# Fitting a nanobody to a DUF1579 family protein

A surface of β-strands rich in aromatic rings, methionines and small hydrocarbon side chains poses a chemical problem: a binder has to cover the greasy patches without stranding the charges and backbone groups among them. The target here, a DUF1579 family protein from an unclassified Piscinibacter, presented such a site. All structures and binding changes below were computed from predicted interfaces, and none was measured.

Target sequence: MANASAPHPGPAHRRLDVFVGGWQMTGRQFETSFGPAAPVQARERYDWLPGGFFLVHRFDGKLGEQDMACIEVIGPDGAGGYFQHAFYNDGLAMHWRAQERDGRWTIEGDWPAQPQPVRVRCTVRFAAGNRSRHAVWERSSDGRDWQTFWDVTATRQDPRE

Starting nanobody (VHH): QVQLVESGGGLVQAGGSLRLSCAASGNILNLYTMGWYRQTPGSQRELVATIDLDRNSDAGNTNYVDSVKGRFTISGDNAKNTVYLQMSSLKPEDTAVYYCNLRMISKFFGIEFNYWGQGTQVTVSS

The predicted pose of the binder on its target:
Amino acid sequence: MANASAPHPGPAHRRLDVFVGGWQMTGRQFETSFGPAAPVQARERYDWLPGGFFLVHRFDGKLGEQDMACIEVIGPDGAGGYFQHAFYNDGLAMHWRAQERDGRWTIEGDWPAQPQPVRVRCTVRFAAGNRSRHAVWERSSDGRDWQTFWDVTATRQDPRE
Amino acid sequence: QVQLVESGGGLVQAGGSLRLSCAASGNILNLYTMGWYRQTPGSQRELVATIDLDRNSDAGNTNYVDSVKGRFTISGDNAKNTVYLQMSSLKPEDTAVYYCNLRMISKFFGIEFNYWGQGTQVTVSS
């Protein structure tokens, strides 16, 4: 039996197409109370899980001399936004929430921390033609004053260039 | 995301021994520090002992407050995410609520995670 109404990915899934493919990322991590400023370099790949309902993101990079790796699964959350479940090579597992509006993406998450929870957000903006994207990661302890800790640009890996 | 469950508290005579246990569960990073703090009414929590833990190697550095050195031993079981505080030669001044603590840092996001247990009472009678 076909699923009701021939289940297939809809417009919300297709909005994620902008990410699909390979990317080279460069940028900076800013100094924090837990580490010095460092360059960021990474390769990324986004591929649809067969069926087209979930986007799988792989990130492999370096934060200065430290290896950083992440895998995450992204999909519509049923409430007009997107979930992102991310897993990092230091053992961290994260639930991010994402929203898209007029081509801009905002990704948010927060953690219990002392003395107050820490909030994190990322704002992603694509350049014309969608061959590069700029991502700024910020943190806040009060939700009002935000400090940048990553400022990165990802450019498509194009085998014909 | 992390839960800590302490056990092993109770009433004991001065000179006696107790063993506290703290099991951690949830989303724990590869490198973390666990430990024990204690508190009496009207005072701030005091560090008792800590142990640095690495899921991929032997237990790391330990640290003790001077008043318990030679009497208390902290140890860990990385496979179970559990730490123990063996308390010997107990004194009335060791009477307190003992709290398990877990700290870890995500260097990727610059975030310190800090978790506390509910506490377990240790009472040392003279």

Positions are numbered sequentially along each chain, not by an antibody scheme. Each design was built from, and compared with, the best one so far, called the reference. The starting nanobody was the first reference.

## F to Q at position 113

In the binder's CDR3, F113 rested against target L92 and W111. Replacing it with glutamine was predicted to be damaging. Q113 kept target W111 and reached P112 but lost L92, suggesting that a polar amide covered this greasy patch less well than a ring.

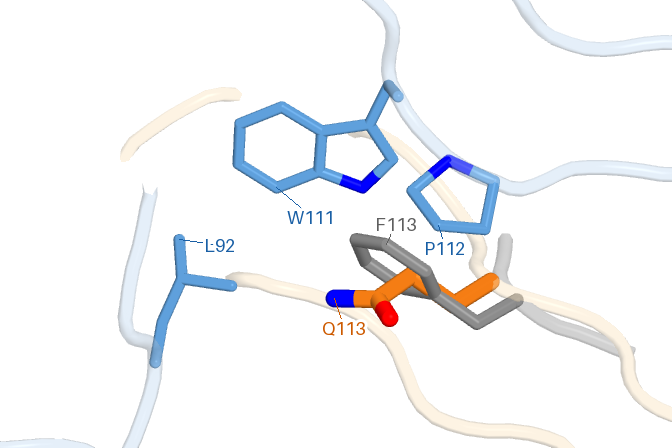
F to Q at position 113 near target L92, W111 and P112, with the old side chain gray, the new one orange and target residues blue. Each close-up shows one of several predicted models, with close polar atoms joined by dashes; some don't hold up in repeat predictions, and the text doesn't count them.

## N to Y at position 30

N30, in CDR1, hydrogen-bonded to the backbone of target N89 and lay against D90, with which it shared a backbone-to-backbone hydrogen bond. Tyrosine here was predicted to destabilize the complex. Y30 only grazed target D90, and both bonds disappeared, probably because the bulky ring could not sit as close as the small amide.

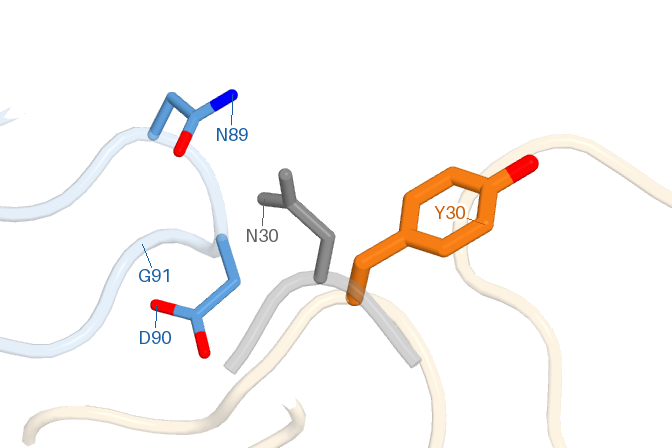
N to Y at position 30, with target N89, D90 and G91.

## F to I at position 113

This design exchanged the ring that touched target L92 and W111 for a branched hydrocarbon. The substitution was predicted to be damaging. I113 met only target W111. Since glutamine had also lost target L92, the ring's size and shape seemed to matter beyond its greasiness.

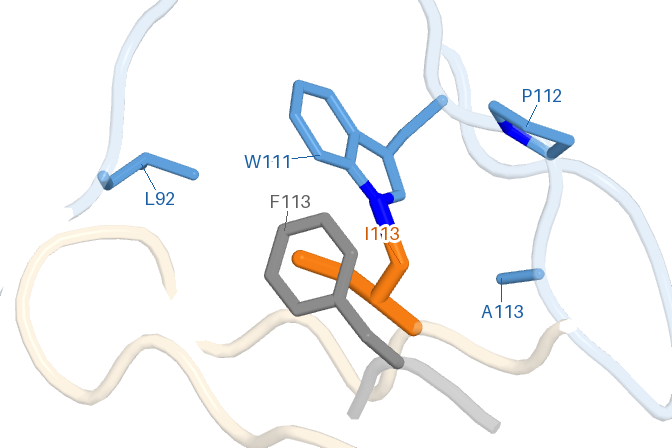
F to I at position 113, with target L92, W111, P112 and A113.

## N to Y at position 27 and N to T at position 114

N27, in CDR1, touched target L92 and A93 and hydrogen-bonded to the A93 backbone, while N114, in CDR3, brushed target Q114. Together the substitutions were predicted to destabilize the complex.

Y27 moved its packing and hydrogen bond to target G91, T114 stayed peripheral, and binder Y115 lost target P112. Losing the bond to target A93 was a plausible cause, though neither substitution was tested alone.

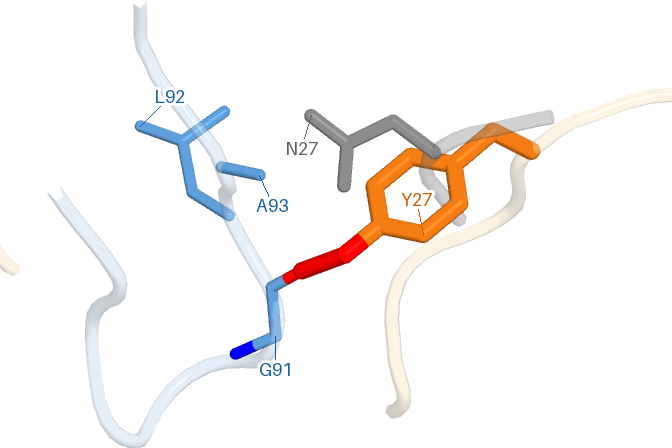
N to Y at position 27, with target G91, L92 and A93.

## L to A at position 29

L29, in CDR1, lay across target D90, G91 and L92. Trimming it to alanine was predicted to be advantageous, and this design became the reference.

A29 touched only target L92. In CDR3, M104 gained target L92, F109 shifted from target L92 to M94, and Y115 lost target P112. A smaller side chain may have let both loops settle more comfortably, so fewer contacts at one position need not mean a poorer fit.

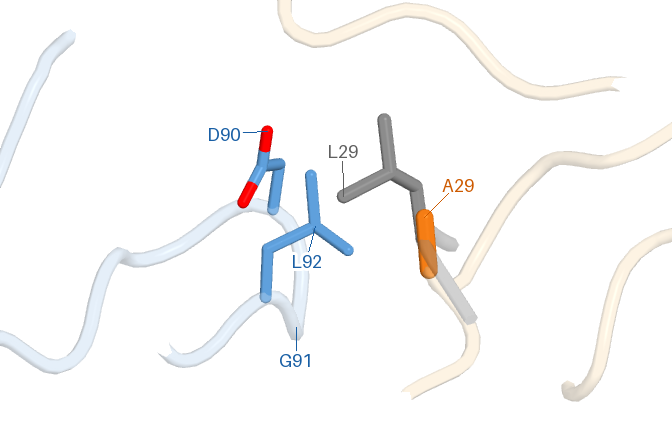
L to A at position 29, with target D90, G91 and L92.

## N to G at position 27 and I to E at position 28

N27 was bonded to the backbone of target A93, and its neighbor I28 skimmed target G91 and L92. The pair of substitutions was predicted to be severely damaging. The nanobody could no longer be placed reliably, leaving no new contacts to interpret. Glycine removed the bonding amide and glutamate added a charge near a hydrophobic residue; either might have contributed.

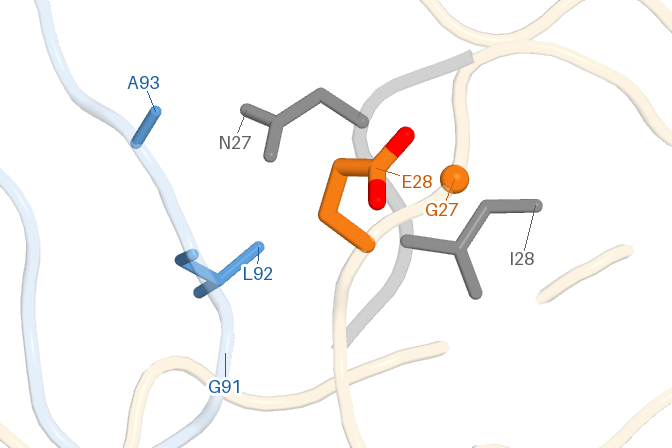
N to G at position 27 and I to E at position 28, laid onto the earlier design's pose, with target G91, L92 and A93.

## M to Q at position 104 and G to Q at position 110

Within CDR3, M104 leaned on target L92, and G110 hydrogen-bonded through its backbone to target R139. The two glutamines were predicted to stabilize the complex, and they joined A29 in the new reference.

Q110 kept the backbone bond, added a hydrogen bond to target T32, and nestled against T32, F34 and F149. Q104 hardly reached target L92, and binder F108 lost target Q66. Filling space that glycine had left empty was an appealing explanation, but the gain could be assigned only to the pair.

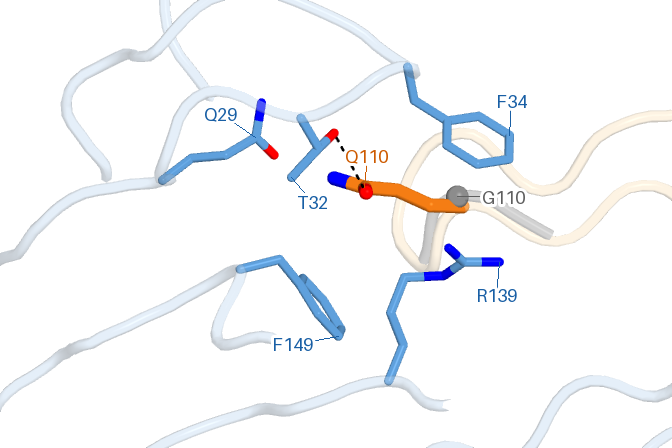
G to Q at position 110, with target Q29, T32, F34, R139 and F149.

## N to K at position 27 and I to P at position 111

N27 held target A93, while I111, in CDR3, sat among target W111, V118 and V120. This design was predicted to destabilize the complex greatly, and no trustworthy bound arrangement emerged. Lysine may have broken the CDR1 hydrogen bond, or proline may have bent CDR3 away from the hydrophobic cluster.

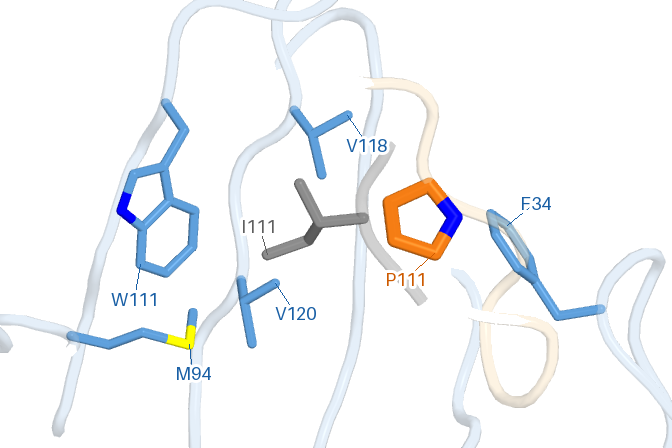
I to P at position 111, laid onto the earlier design's pose, with target F34, M94, W111, V118 and V120.

## N to M at position 27 and A to V at position 29

Both substitutions fell in CDR1, where N27 bonded to target A93 and A29 touched target L92. They were predicted to be highly damaging.

M27 still touched target A93 but made no hydrogen bond, and V29 met target G91 and L92. Binder N30 lost both its packing and its backbone bond with target D90. The added hydrocarbon apparently could not repay the loss of polar attachments.

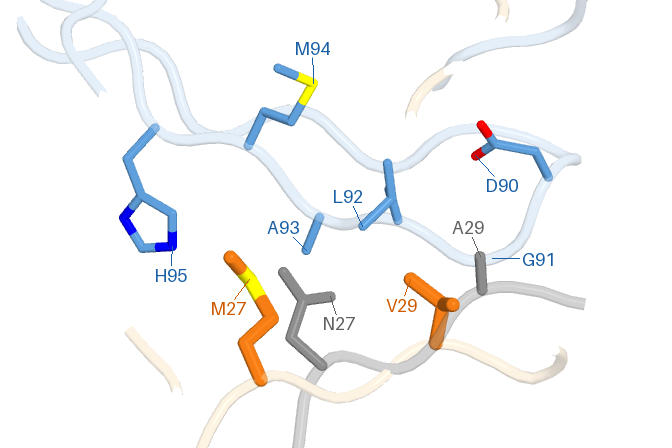
N to M at position 27 and A to V at position 29, with target D90, G91, L92, A93, M94 and H95.

## E to R at position 112

In the reference, E112 of CDR3 made only glancing contact with target A113 and Q114. Reversing its charge was predicted to be tolerated, without a clear gain, so the reference stood. R112 lay against target F34, and binder F108 picked up target Q66 and N89. These extra contacts did not explain the unchanged result, but charge here seemed to matter little.

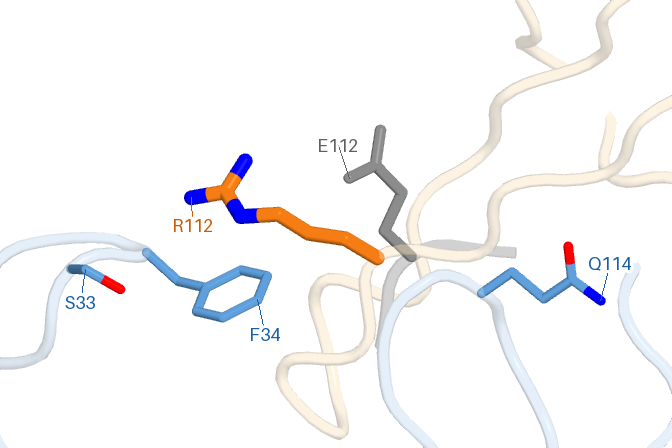
E to R at position 112, with target S33, F34 and Q114.

## N to L at position 27

Leucine resembles asparagine in size and branching, but is nonpolar. Substituted alone for N27, the partner of target A93, it was predicted to be severely damaging. No dependable placement of the binder was found. This design isolated position 27 and suggested that its hydrogen-bonding amide mattered more than its shape.

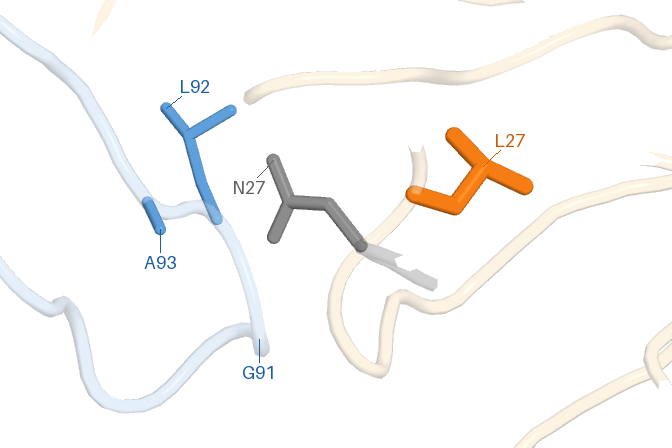
N to L at position 27, with target G91, L92 and A93.

## F to Q at position 108

F108, in CDR3, pressed against target M68 and Y88. Glutamine was predicted to be neutral here, and the reference was kept. Q108 retained both neighbors and added target W150, so an aromatic ring appeared dispensable at this position.

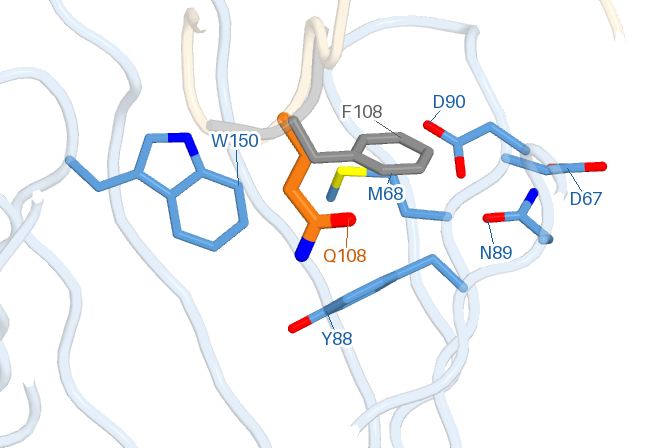
F to Q at position 108, with target D67, M68, Y88, N89, D90 and W150.

## I to T at position 111 and N to R at position 114

I111 contacted target W111, V118 and V120, and N114 now rested on target Q114. The substitutions were predicted to be tolerated, leaving the reference unchanged.

T111 kept only target V118, while R114 formed a backbone-to-backbone hydrogen bond with target Q114. Binder F109, Q110 and E112 gained target V120, Q29 and F34, respectively. These additions may have offset the thinner packing at position 111.

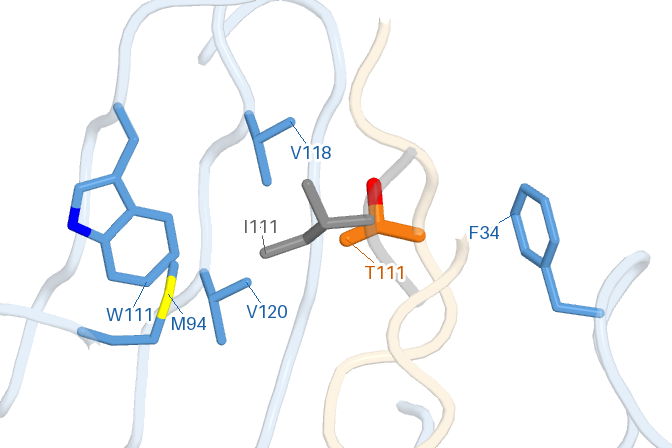
I to T at position 111, with target F34, M94, W111, V118 and V120.

## S to W at position 106 and K to T at position 107

In CDR3, S106 lay just within reach of target D90, L92 and M94, and K107 brushed target D90. The combination was predicted to destabilize the complex sharply, and the binder's position became uncertain. Tryptophan may have been too bulky, or removing a positive charge near the aspartate may have been costly.

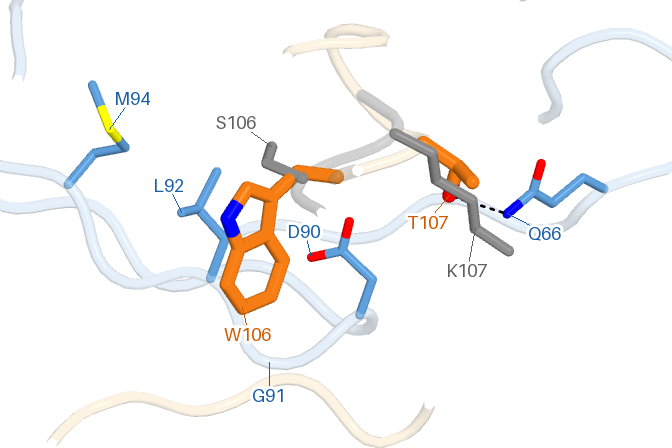
S to W at position 106 and K to T at position 107, with target Q66, D90, G91, L92 and M94.

## N to L at position 27 and A to K at position 29

This design replaced N27, bonded to target A93, and A29, resting on target L92. It was predicted to be strongly damaging.

L27 found no consistent partner, K29 lay on target G91 and L92, and binder N30 lost its hold on target D90. Leucine at position 27 had been very costly alone, so little could be inferred about the lysine.

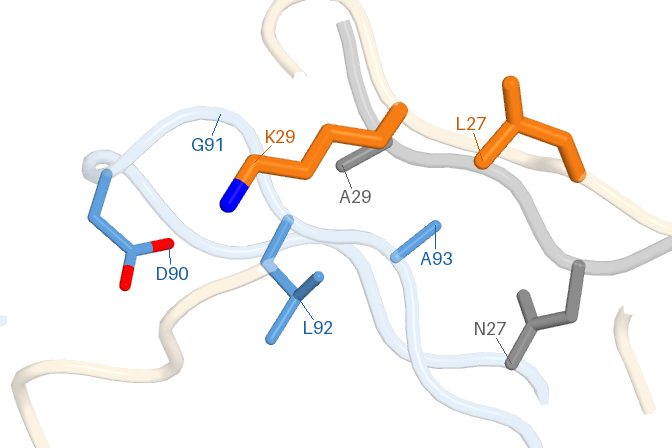
N to L at position 27 and A to K at position 29, with the old binder laid onto the new pose beside target D90, G91, L92 and A93.

## S to K at position 106 and F to Q at position 108

S106 scarcely reached target D90, L92 and M94, while F108 sat against target M68 and Y88. The two substitutions were predicted to be advantageous, and both were carried into the new reference.

K106 stretched along target Y88, L92 and M94 and formed a salt bridge with D90. Q108 touched target M68 and W150. Because that glutamine alone had been neutral, lysine probably supplied the gain: its hydrocarbon stem suited the greasy surface, and its charged tip suited the aspartate.

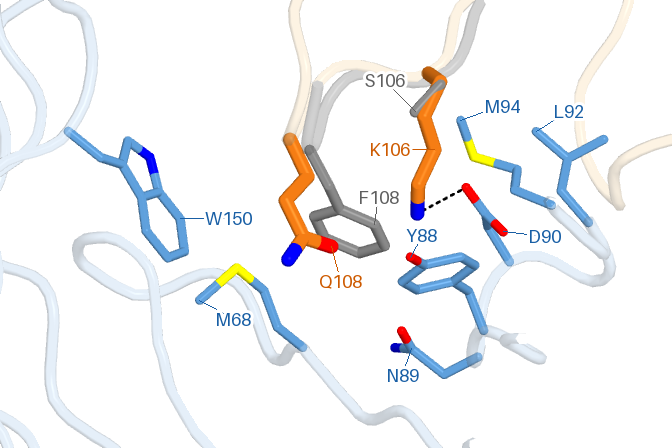
S to K at position 106 and F to Q at position 108, with target M68, Y88, N89, D90, L92, M94 and W150.

## K to M at position 106

K106 combined contact with target Y88, L92 and M94 and a salt bridge to D90. Methionine, similarly long but uncharged, was predicted to destabilize the complex. M106 preserved that packing but lost the salt bridge, and binder F109 lost target M94. The comparison suggested that lysine's charge contributed along with its length.

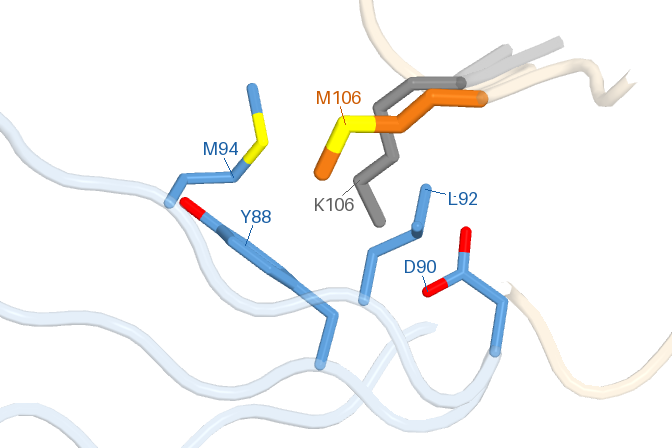
K to M at position 106, with target Y88, D90, L92 and M94.

## The substitutions carried forward

The best design combined L to A at position 29, M to Q at position 104, S to K at position 106, F to Q at position 108 and G to Q at position 110. Together they were predicted to stabilize the complex greatly relative to the start, although confidence in the modelled interface was only moderate.

Final sequence: QVQLVESGGGLVQAGGSLRLSCAASGNIANLYTMGWYRQTPGSQRELVATIDLDRNSDAGNTNYVDSVKGRFTISGDNAKNTVYLQMSSLKPEDTAVYYCNLRQIKKQFQIEFNYWGQGTQVTVSS

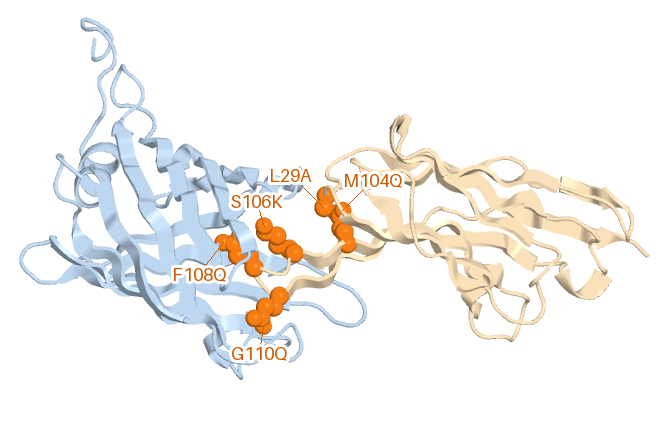
The whole final complex, with the target pale blue, the binder pale orange and side chains that differ from the start as orange spheres.

## What this target wants from a binder

In CDR1, the predictions favored compact residues that met the target's backbone: N27 bonded to target A93, N30 bonded to target D90, and a small A29 against target L92.

In CDR3, they favored a long, positive side chain at position 106, crossing hydrophobic surface to reach target D90. Glutamine at position 110, introduced together with Q104, offered a hydrogen bond to target T32 and packing on nearby rings. Hydrophobic cover came from I105 on target F34, F109 among target Y88, M94, W96, W137 and F149, and I111 and F113 around target W111. Positions 105 and 109 were never varied, so their importance was inferred from contacts alone. Position 108 accepted glutamine, 112 accepted arginine, and 111 and 114 tolerated a joint change.

The predictions argued most strongly against replacing N27, since every design that did so fared worse. They also disfavored tyrosine at position 30, glutamine or isoleucine at 113, and methionine at 106. Proline at 111 and tryptophan at 106 warranted caution, though each appeared only alongside another substitution.